Mutating a nanobody against an RNA 2',3'-cyclic phosphodiesterase

The target is an RNA 2',3'-cyclic phosphodiesterase from Actinoplanes. The binder, a nanobody, sits against a site made mostly of strands and loops.

Target sequence: MRAGAAAWVGGIRRAGQVRAGPAGLYSRGVRLFVAVFPPDDVRWDLRRRLAAAGNGDSRRNGDSRRSAAPEVDPALPQRHKGGMRLTAIDKWHVTLAFLGEVPGEQLPDVESALDQVDVPRGVELRLAGGGEFGRGRSTVLWAAVEGDLRGLRAQIVDRLADAGLPQDGRDFTPHLTVAYTQDSAVSHALEGYRGPSWVLDGITLVRSDPNEGYTRLRTW

Starting nanobody: EVQLVESGGGLVQPGGSLRLSCAASGSISNIIAMAWYRQAPGKGRELVAGIFSAGGTIYADSVKGRFTISRDNAKNTLYLQMNSLRPEDTAVYYCAFILYNRAKLRTRSYWGQGTLVTVSS

Structure prediction before any mutation:
Amino acid sequence: MRAGAAAWVGGIRRAGQVRAGPAGLYSRGVRLFVAVFPPDDVRWDLRRRLAAAGNGDSRRNGDSRRSAAPEVDPALPQRHKGGMRLTAIDKWHVTLAFLGEVPGEQLPDVESALDQVDVPRGVELRLAGGGEFGRGRSTVLWAAVEGDLRGLRAQIVDRLADAGLPQDGRDFTPHLTVAYTQDSAVSHALEGYRGPSWVLDGITLVRSDPNEGYTRLRTW
Amino acid sequence: EVQLVESGGGLVQPGGSLRLSCAASGSISNIIAMAWYRQAPGKGRELVAGIFSAGGTIYADSVKGRFTISRDNAKNTLYLQMNSLRPEDTAVYYCAFILYNRAKLRTRSYWGQGTLVTVSS
């Protein structure tokens, strides 16, 4: 069995080595991913593009963005006719690796693996283009990412595999999910979109909880 | 150009299992996501499962817990393990690769010809 590091057979040390206090008996799995979070101005630019398209009713007189104080509060969900169309802007991210559910006692191993990643300096990134994937309630609307993240992704994959957390697939095209609903106006607005650039400034380990949302555990 | 060929369909009894494969060839770059869709007679094509290039997955509610999507990037192959099959899973199953065209700032989807899955006693 190739469960990764030999110390993690079945998530518990071997029977003769089980000691009082291993976190495995008391641990619940945590859902983890590694991501880049674009800066506020990048996310706000995309948000404005999509809000104009996604409102569906673009009456010139009803444009809620006519004031110079423009943006949607990212801490509050925005509700449009037909339910929530866009994800909260503070959750917008570019996933570099999705680890899925990881035993809580393995969290230090994940952090140690990421300590060994050399995050490149000077990589310029930009949200550019996008589209949709899926249908109906399973539809995902997303923006594509320009910039060379392949080397960084490969390092992350290799270090996680060394720590017993192998990742599927080395082909990698980064994207940013903006909605979990079908909306042809929003998906059309993503085509041809080209946002402001930014320079990669770190990678973040995130815990995802269906009830509590995202917790940024550590940034490198 | 990308060509996709599905295989692994067939006739199976309720409760049985099948594993679908989708082999991709051609100029494959910039894959955003890969997916399985299905179309039953008289119905529209629906998403069954998808996997993004970073590894995240999505499943239709009707197949969660029974179907597993996976990939082998070294072979440019997408898989769907289908367990606990039911008569309502009877359909033609299509794979799709969703690629990003950087020059056009848009996506392009490629589709296979489909493989028939029949679940019947």

Numbering runs sequentially along each chain, without an antibody scheme. The site includes the target's Phe98, Phe133 and Trp142 on strands, and its loop from Asp168 to Pro174. The nanobody meets it with framework residues and three binding loops, CDR1 to CDR3. All structures and binding changes here are computed predictions, not measurements.

1. Q: Are p.Ile31Leu and p.Ser53Tyr together expected to increase affinity? A: No, a large decrease is expected. In the starting binder, the backbone of Ile31 (CDR1) hydrogen-bonds to target Thr173, while Ser53 (CDR2) bonds to that threonine's backbone and rests against target Phe172. The mutant cannot be placed reliably, so contacts cannot explain the loss.

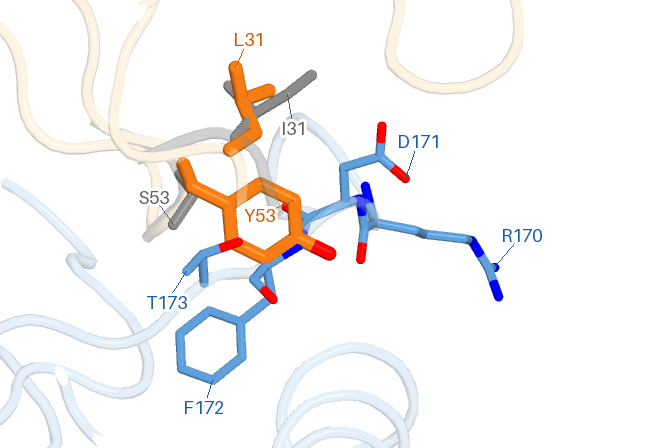
p.Ser53Tyr and p.Ile31Leu overlaid on the earlier pose, with old side chains gray, new ones orange and target Arg170 to Thr173 blue. The close-ups each come from a single predicted structure, whose polar contacts are dashed; the text goes by what most predictions agree on, which may be fewer bonds.

2. Q: Does the mutant with p.Ile32Val and p.Met34Lys show enhanced predicted affinity over the starting design? A: Yes, enhanced, and both CDR1 mutations are kept. Valine preserves isoleucine's contacts with target Trp142 and Thr173. Methionine grazes target Phe133, whereas lysine finds no steady partner. The pose shifts, and binder Asn73 gains hydrogen bonds to target Asp168 and Arg170, so the benefit may be indirect.

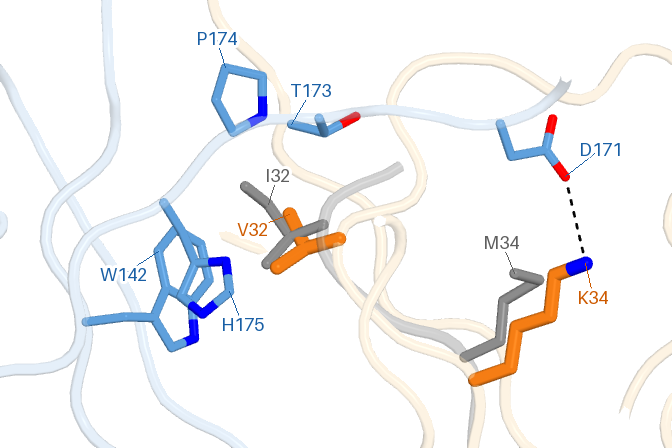
p.Ile32Val and p.Met34Lys with target Trp142, Asp171 and Thr173.

3. Q: Does the p.Leu105Tyr mutant lose predicted affinity? A: No, it is about the same, and leucine stays. This CDR3 leucine only brushes target Gly130 and Glu191. Tyrosine lies against target Ala128, Gly129 and Glu191 and hydrogen-bonds to Glu146 and Arg194, perhaps merely replacing bonds to water.

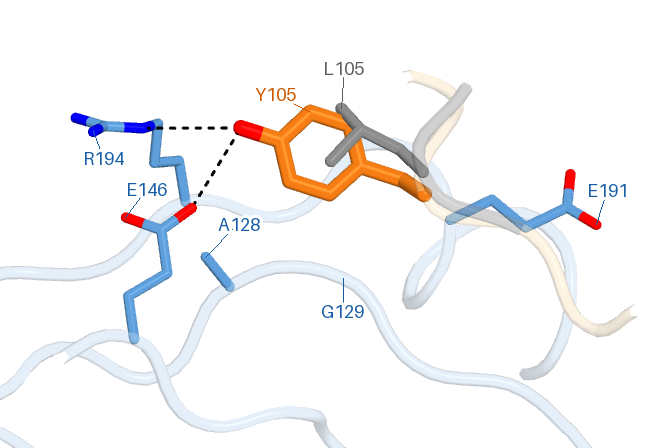
p.Leu105Tyr with target Ala128, Glu146, Glu191 and Arg194.

4. Q: Does pairing p.Asn30Val with p.Ser53Phe favour or disfavour binding? A: It is predicted to disfavour binding and is dropped. Both original residues hydrogen-bond to target Thr173. The mutant adopts a different pose without those bonds: the CDR1 valine skims target Asp162, and the phenylalanine's backbone bonds to target Asp109.

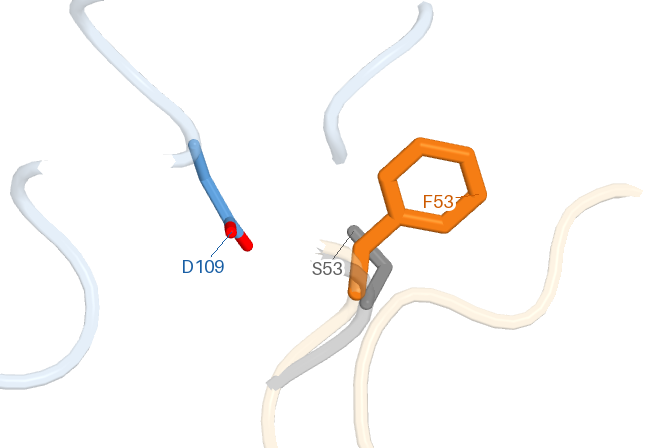
p.Ser53Phe with target Asp109, the old binder overlaid on the new pose.

5. Q: Is it true, as my colleague thinks, that the p.Ser53Gln mutant binds more poorly than the best design so far? A: Yes, the prediction agrees, so serine stays. Glutamine still touches target Phe172, but its hydrogen bond goes to the backbone of target Asp171 instead of Thr173. The pose shifts, and binder Asn73 loses its hold on target Arg170. Polarity alone seems insufficient here, and the side chain probably needs to be short.

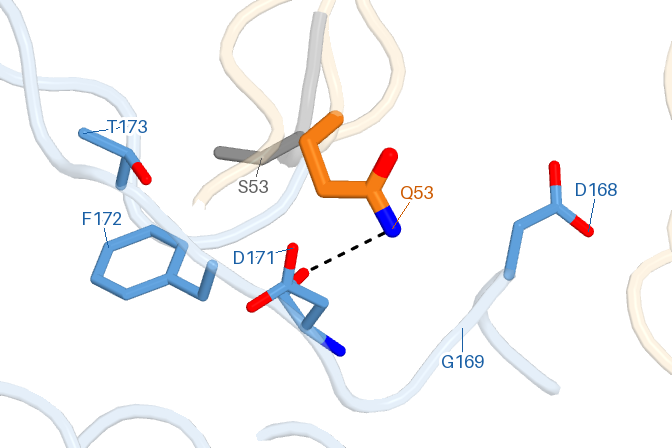
p.Ser53Gln with target Asp171, Phe172 and Thr173.

6. Q: Are p.Asn30Asp, p.Arg102Tyr and p.Thr107Asn expected to increase affinity? A: Yes, an increase is expected, and all three carry forward. In CDR3, Tyr102 settles against target Thr173, where arginine only grazes target Val145 and Glu146. Binder Asn107 keeps threonine's contact with target Trp142 and adds a hydrogen bond to the backbone of target Glu132. Binder position 30 loses its backbone bond to target Thr173. No single mutation can take the credit.

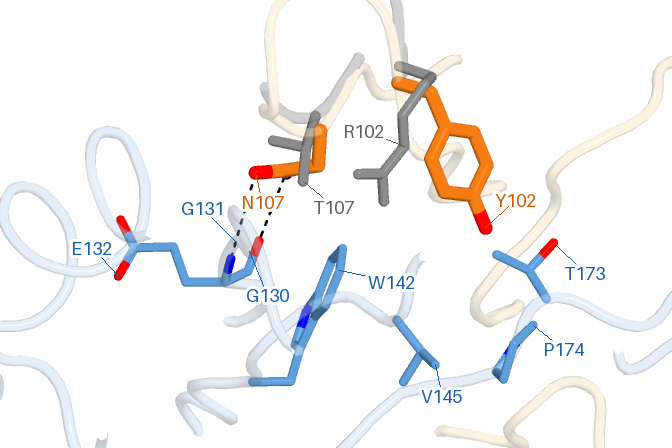
p.Thr107Asn and p.Arg102Tyr with target Glu132, Trp142 and Thr173.

7. Q: Does combining p.Asp30Leu and p.Ser53Trp enhance predicted affinity over the best design so far? A: No, it is greatly diminished, and neither is kept. The aspartate scarcely reaches target Thr173, while the serine bonds to that residue's backbone and nestles against target Asp171 and Phe172. No dependable pose emerges for the mutant, but tryptophan plausibly crowds this loop.

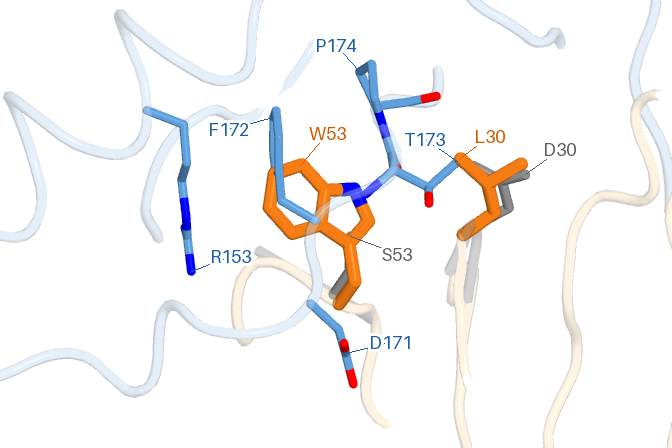
p.Ser53Trp and p.Asp30Leu overlaid on the earlier pose, with target Asp171 to Pro174.

8. Q: Does the mutant with p.Ser27Asp and p.Tyr100Leu lose affinity? A: Yes, a large loss is predicted, and it is discarded. CDR1 position 27 has no lasting contact either way. In CDR3, Tyr100 covers target Gly130, Trp142 and Ala144 and hydrogen-bonds to the glycine's backbone. In a shifted pose, leucine touches target Ala144 and Thr173 and bonds to Trp142 through its own backbone. Losing the flat ring and hydroxyl is a likely cost.

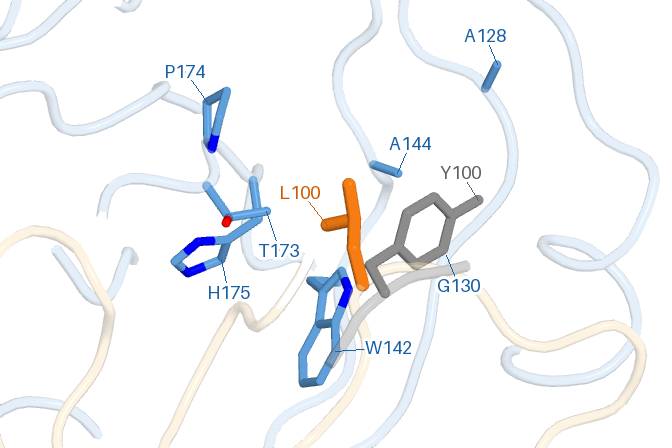
p.Tyr100Leu with target Gly130, Trp142, Ala144 and Thr173.

9. Q: Does p.Ile28Trp favour or disfavour binding? A: It favours predicted binding and is kept. Neither residue at this CDR1 position touches the target consistently, so contacts do not explain the gain.

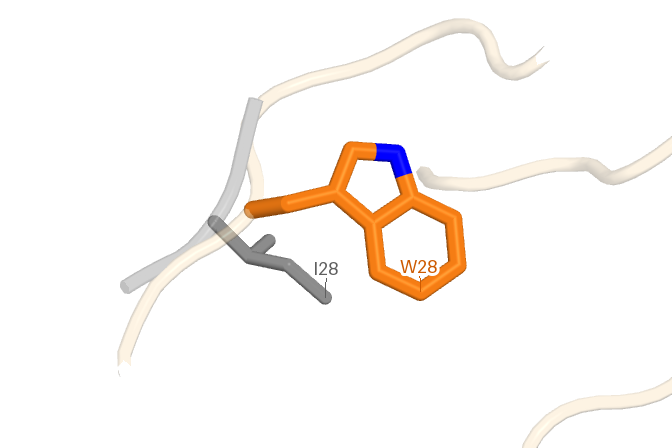
p.Ile28Trp, with no target residue near enough to draw.

10. Q: My colleague suspects that p.Gly56Ser with p.Asn107Ala weakens binding. Is that so? A: No, stronger binding is predicted, and both join the best design so far. In CDR2, serine rests against target Phe98, which glycine hardly reaches. In CDR3, alanine retains the contact with target Trp142 but gives up target Gly131 and the hydrogen bond to Glu132. That bond appears dispensable, at least alongside the new serine.

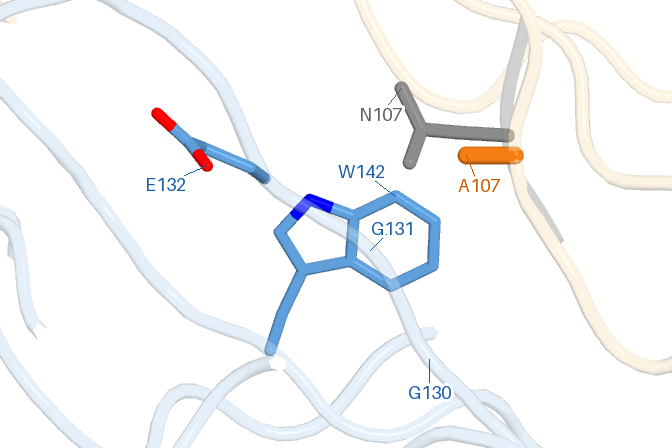
p.Asn107Ala with target Gly131, Glu132 and Trp142.

11. Q: Is p.Ile58Leu expected to increase affinity? A: No, little change is expected, and isoleucine stays. This CDR2 position trades packing against target Phe133 for glancing contacts with target Ser138 and Val140. A new backbone hydrogen bond from binder Arg45 to target Arg135 may compensate.

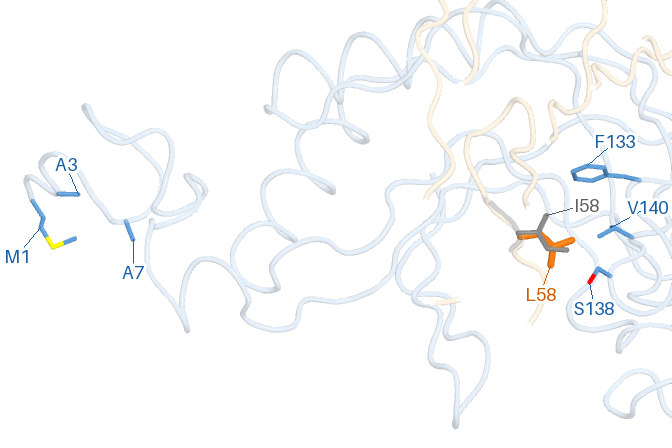
p.Ile58Leu with target Phe133, Ser138 and Val140.

12. Q: Does the mutant with p.Ile51Leu, p.Gly55Trp and p.Thr57Asn show enhanced predicted affinity? A: No, diminished, and these CDR2 mutations are dropped. Tryptophan meets target Phe98 more fully than glycine, and asparagine hydrogen-bonds to target Arg170 where threonine has no steady partner. Position 51 swaps a faint contact with target Phe133 for one with Arg170. However, the pose shifts and binder Tyr37 loses its packing and hydrogen bond with target Gly134, which may outweigh the additions.

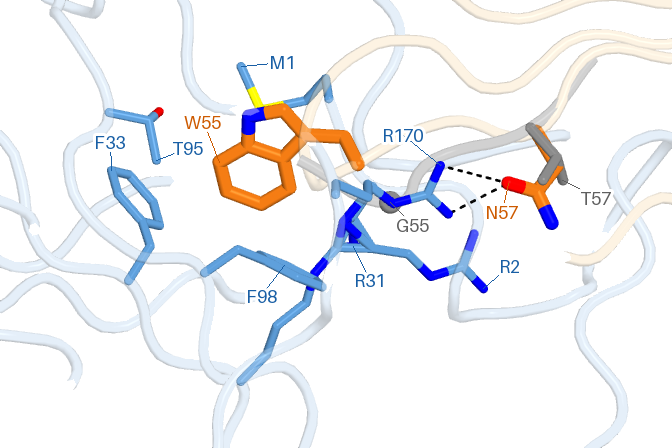
p.Gly55Trp and p.Thr57Asn with target Phe98 and Arg170, the old binder overlaid on the new pose.

13. Q: Does the mutant with p.Ala33Thr and p.Tyr102Asp lose affinity? A: Yes, predicted affinity falls sharply, and neither is kept. Binder Ala33 (CDR1) sits against target Phe133, and binder Tyr102 against target Thr173. Crowding at the first or a charge replacing a ring at the second could matter, but the mutant's pose is too uncertain to tell.

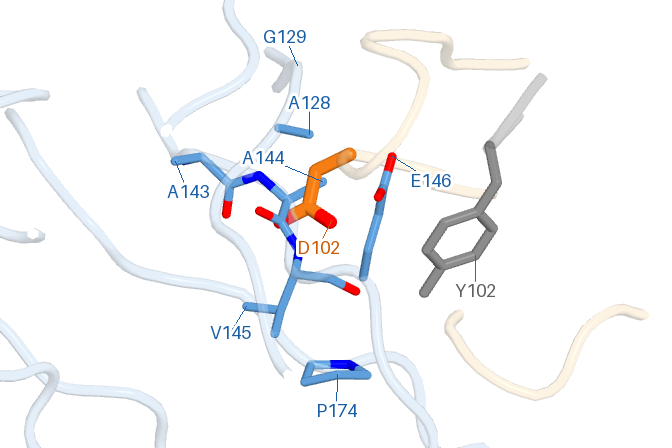
p.Tyr102Asp overlaid on the earlier pose, with target Ala144, Val145 and Glu146.

14. Q: Does pairing p.Tyr59Gly with p.Tyr100Arg favour or disfavour binding? A: It strongly disfavours predicted binding, so both tyrosines stay. Arginine forms a salt bridge with target Glu146 and bonds to the backbone of Val145, but gives up tyrosine's contacts with target Ala128 to Gly130 and Trp142. That surface may suit a ring better. CDR2 position 59 has little contact either way, though glycine there could loosen the nanobody itself.

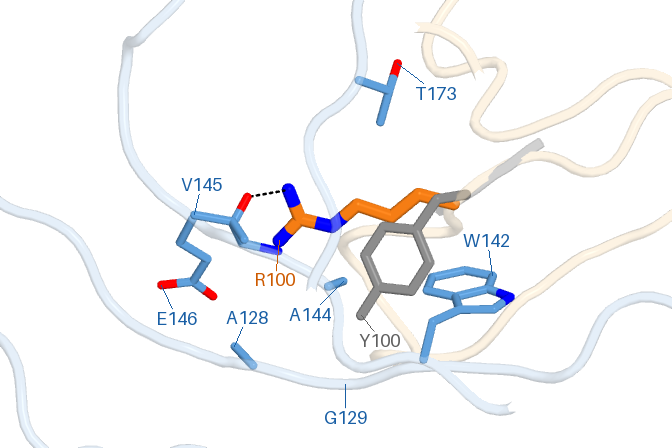
p.Tyr100Arg with target Ala128, Trp142, Val145 and Glu146.

15. Q: Does the p.Gly50Leu mutant bind more poorly than the best design so far, as my colleague thinks? A: Yes, far more poorly in the prediction, so glycine stays. Leucine presses on target Phe133, which this CDR2 glycine only skims, but binder Leu47 and Ile58 both lose contact with that ring. Glycine probably leaves the space the ring needs.

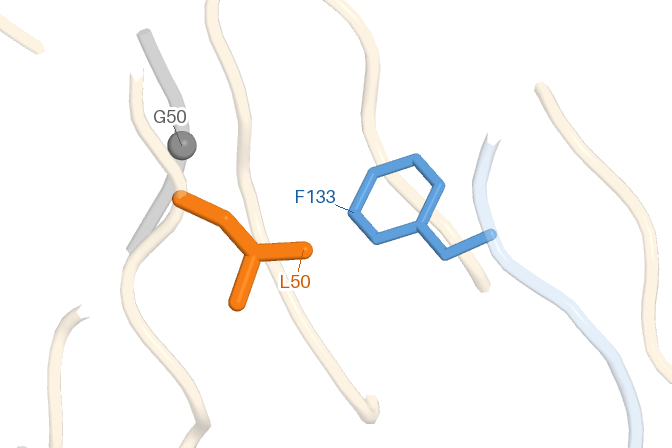
p.Gly50Leu with target Phe133.

16. Q: Is p.Ala54Leu expected to increase affinity? A: No, a large decrease is expected, and alanine stays. In CDR2, leucine keeps alanine's contacts with target Thr95 and Phe172 and adds Leu96, but loses the backbone-to-backbone hydrogen bond with target Phe98. Binder Ser53 also loses its bond to target Thr173. The added bulk seems to prise these partners apart.

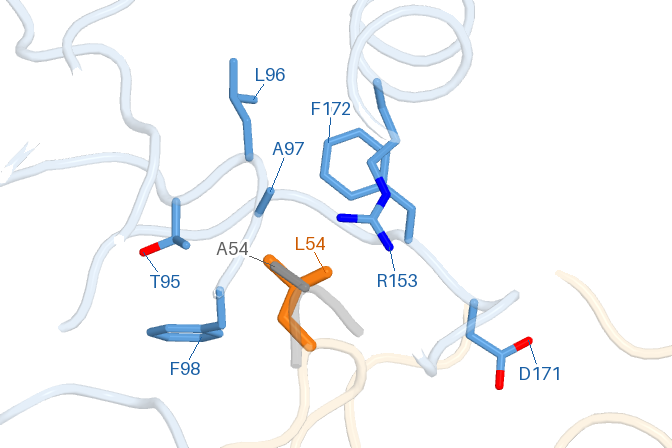
p.Ala54Leu with target Thr95, Leu96, Phe98 and Phe172.

The best design overall is mutant 10, predicted to bind far better than the start, with a confidently modelled interface. It carries p.Ile28Trp, p.Asn30Asp, p.Ile32Val, p.Met34Lys, p.Gly56Ser, p.Arg102Tyr and p.Thr107Ala.

Final nanobody: EVQLVESGGGLVQPGGSLRLSCAASGSWSDIVAKAWYRQAPGKGRELVAGIFSAGSTIYADSVKGRFTISRDNAKNTLYLQMNSLRPEDTAVYYCAFILYNYAKLRARSYWGQGTLVTVSS

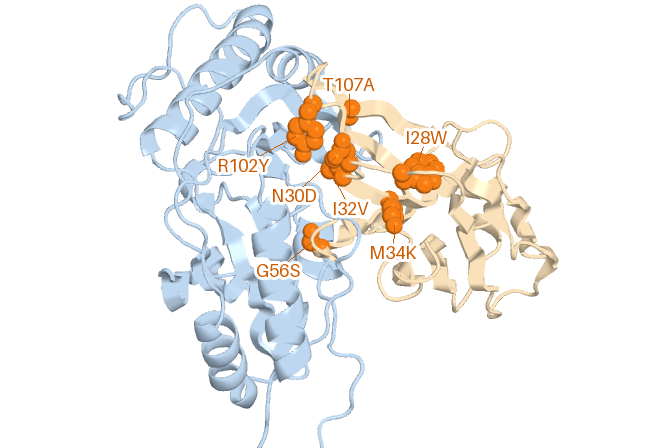
The final complex, with the target pale blue, the binder pale orange and side chains that differ from the start as orange spheres.

What does this target want? The predictions favour a roomy, nonpolar cradle for target Phe133, lined by binder Ala33, Ala35, Leu47, Phe52, Ile58 and Ile98, with Gly50 leaving space and Tyr37 bonding to the target backbone nearby. They also favour small residues at binder positions 53 and 54, where serine and alanine bond to the backbones of target Thr173 and Phe98.

Around target Trp142 and Thr173, the favoured binder has tyrosines at 100 and 102 and compact side chains at 32 and 107, although this evidence comes from combined mutations. In the final model, binder Asp30, Lys34 and Arg71 form salt bridges with target Arg150, Asp171 and Asp168 respectively, none of them tested alone.

Above all, the predictions argue against bulk at binder positions 50, 53 and 54, and against new contacts that come at the expense of the cradle or the close fit of CDR2 to the target's backbone.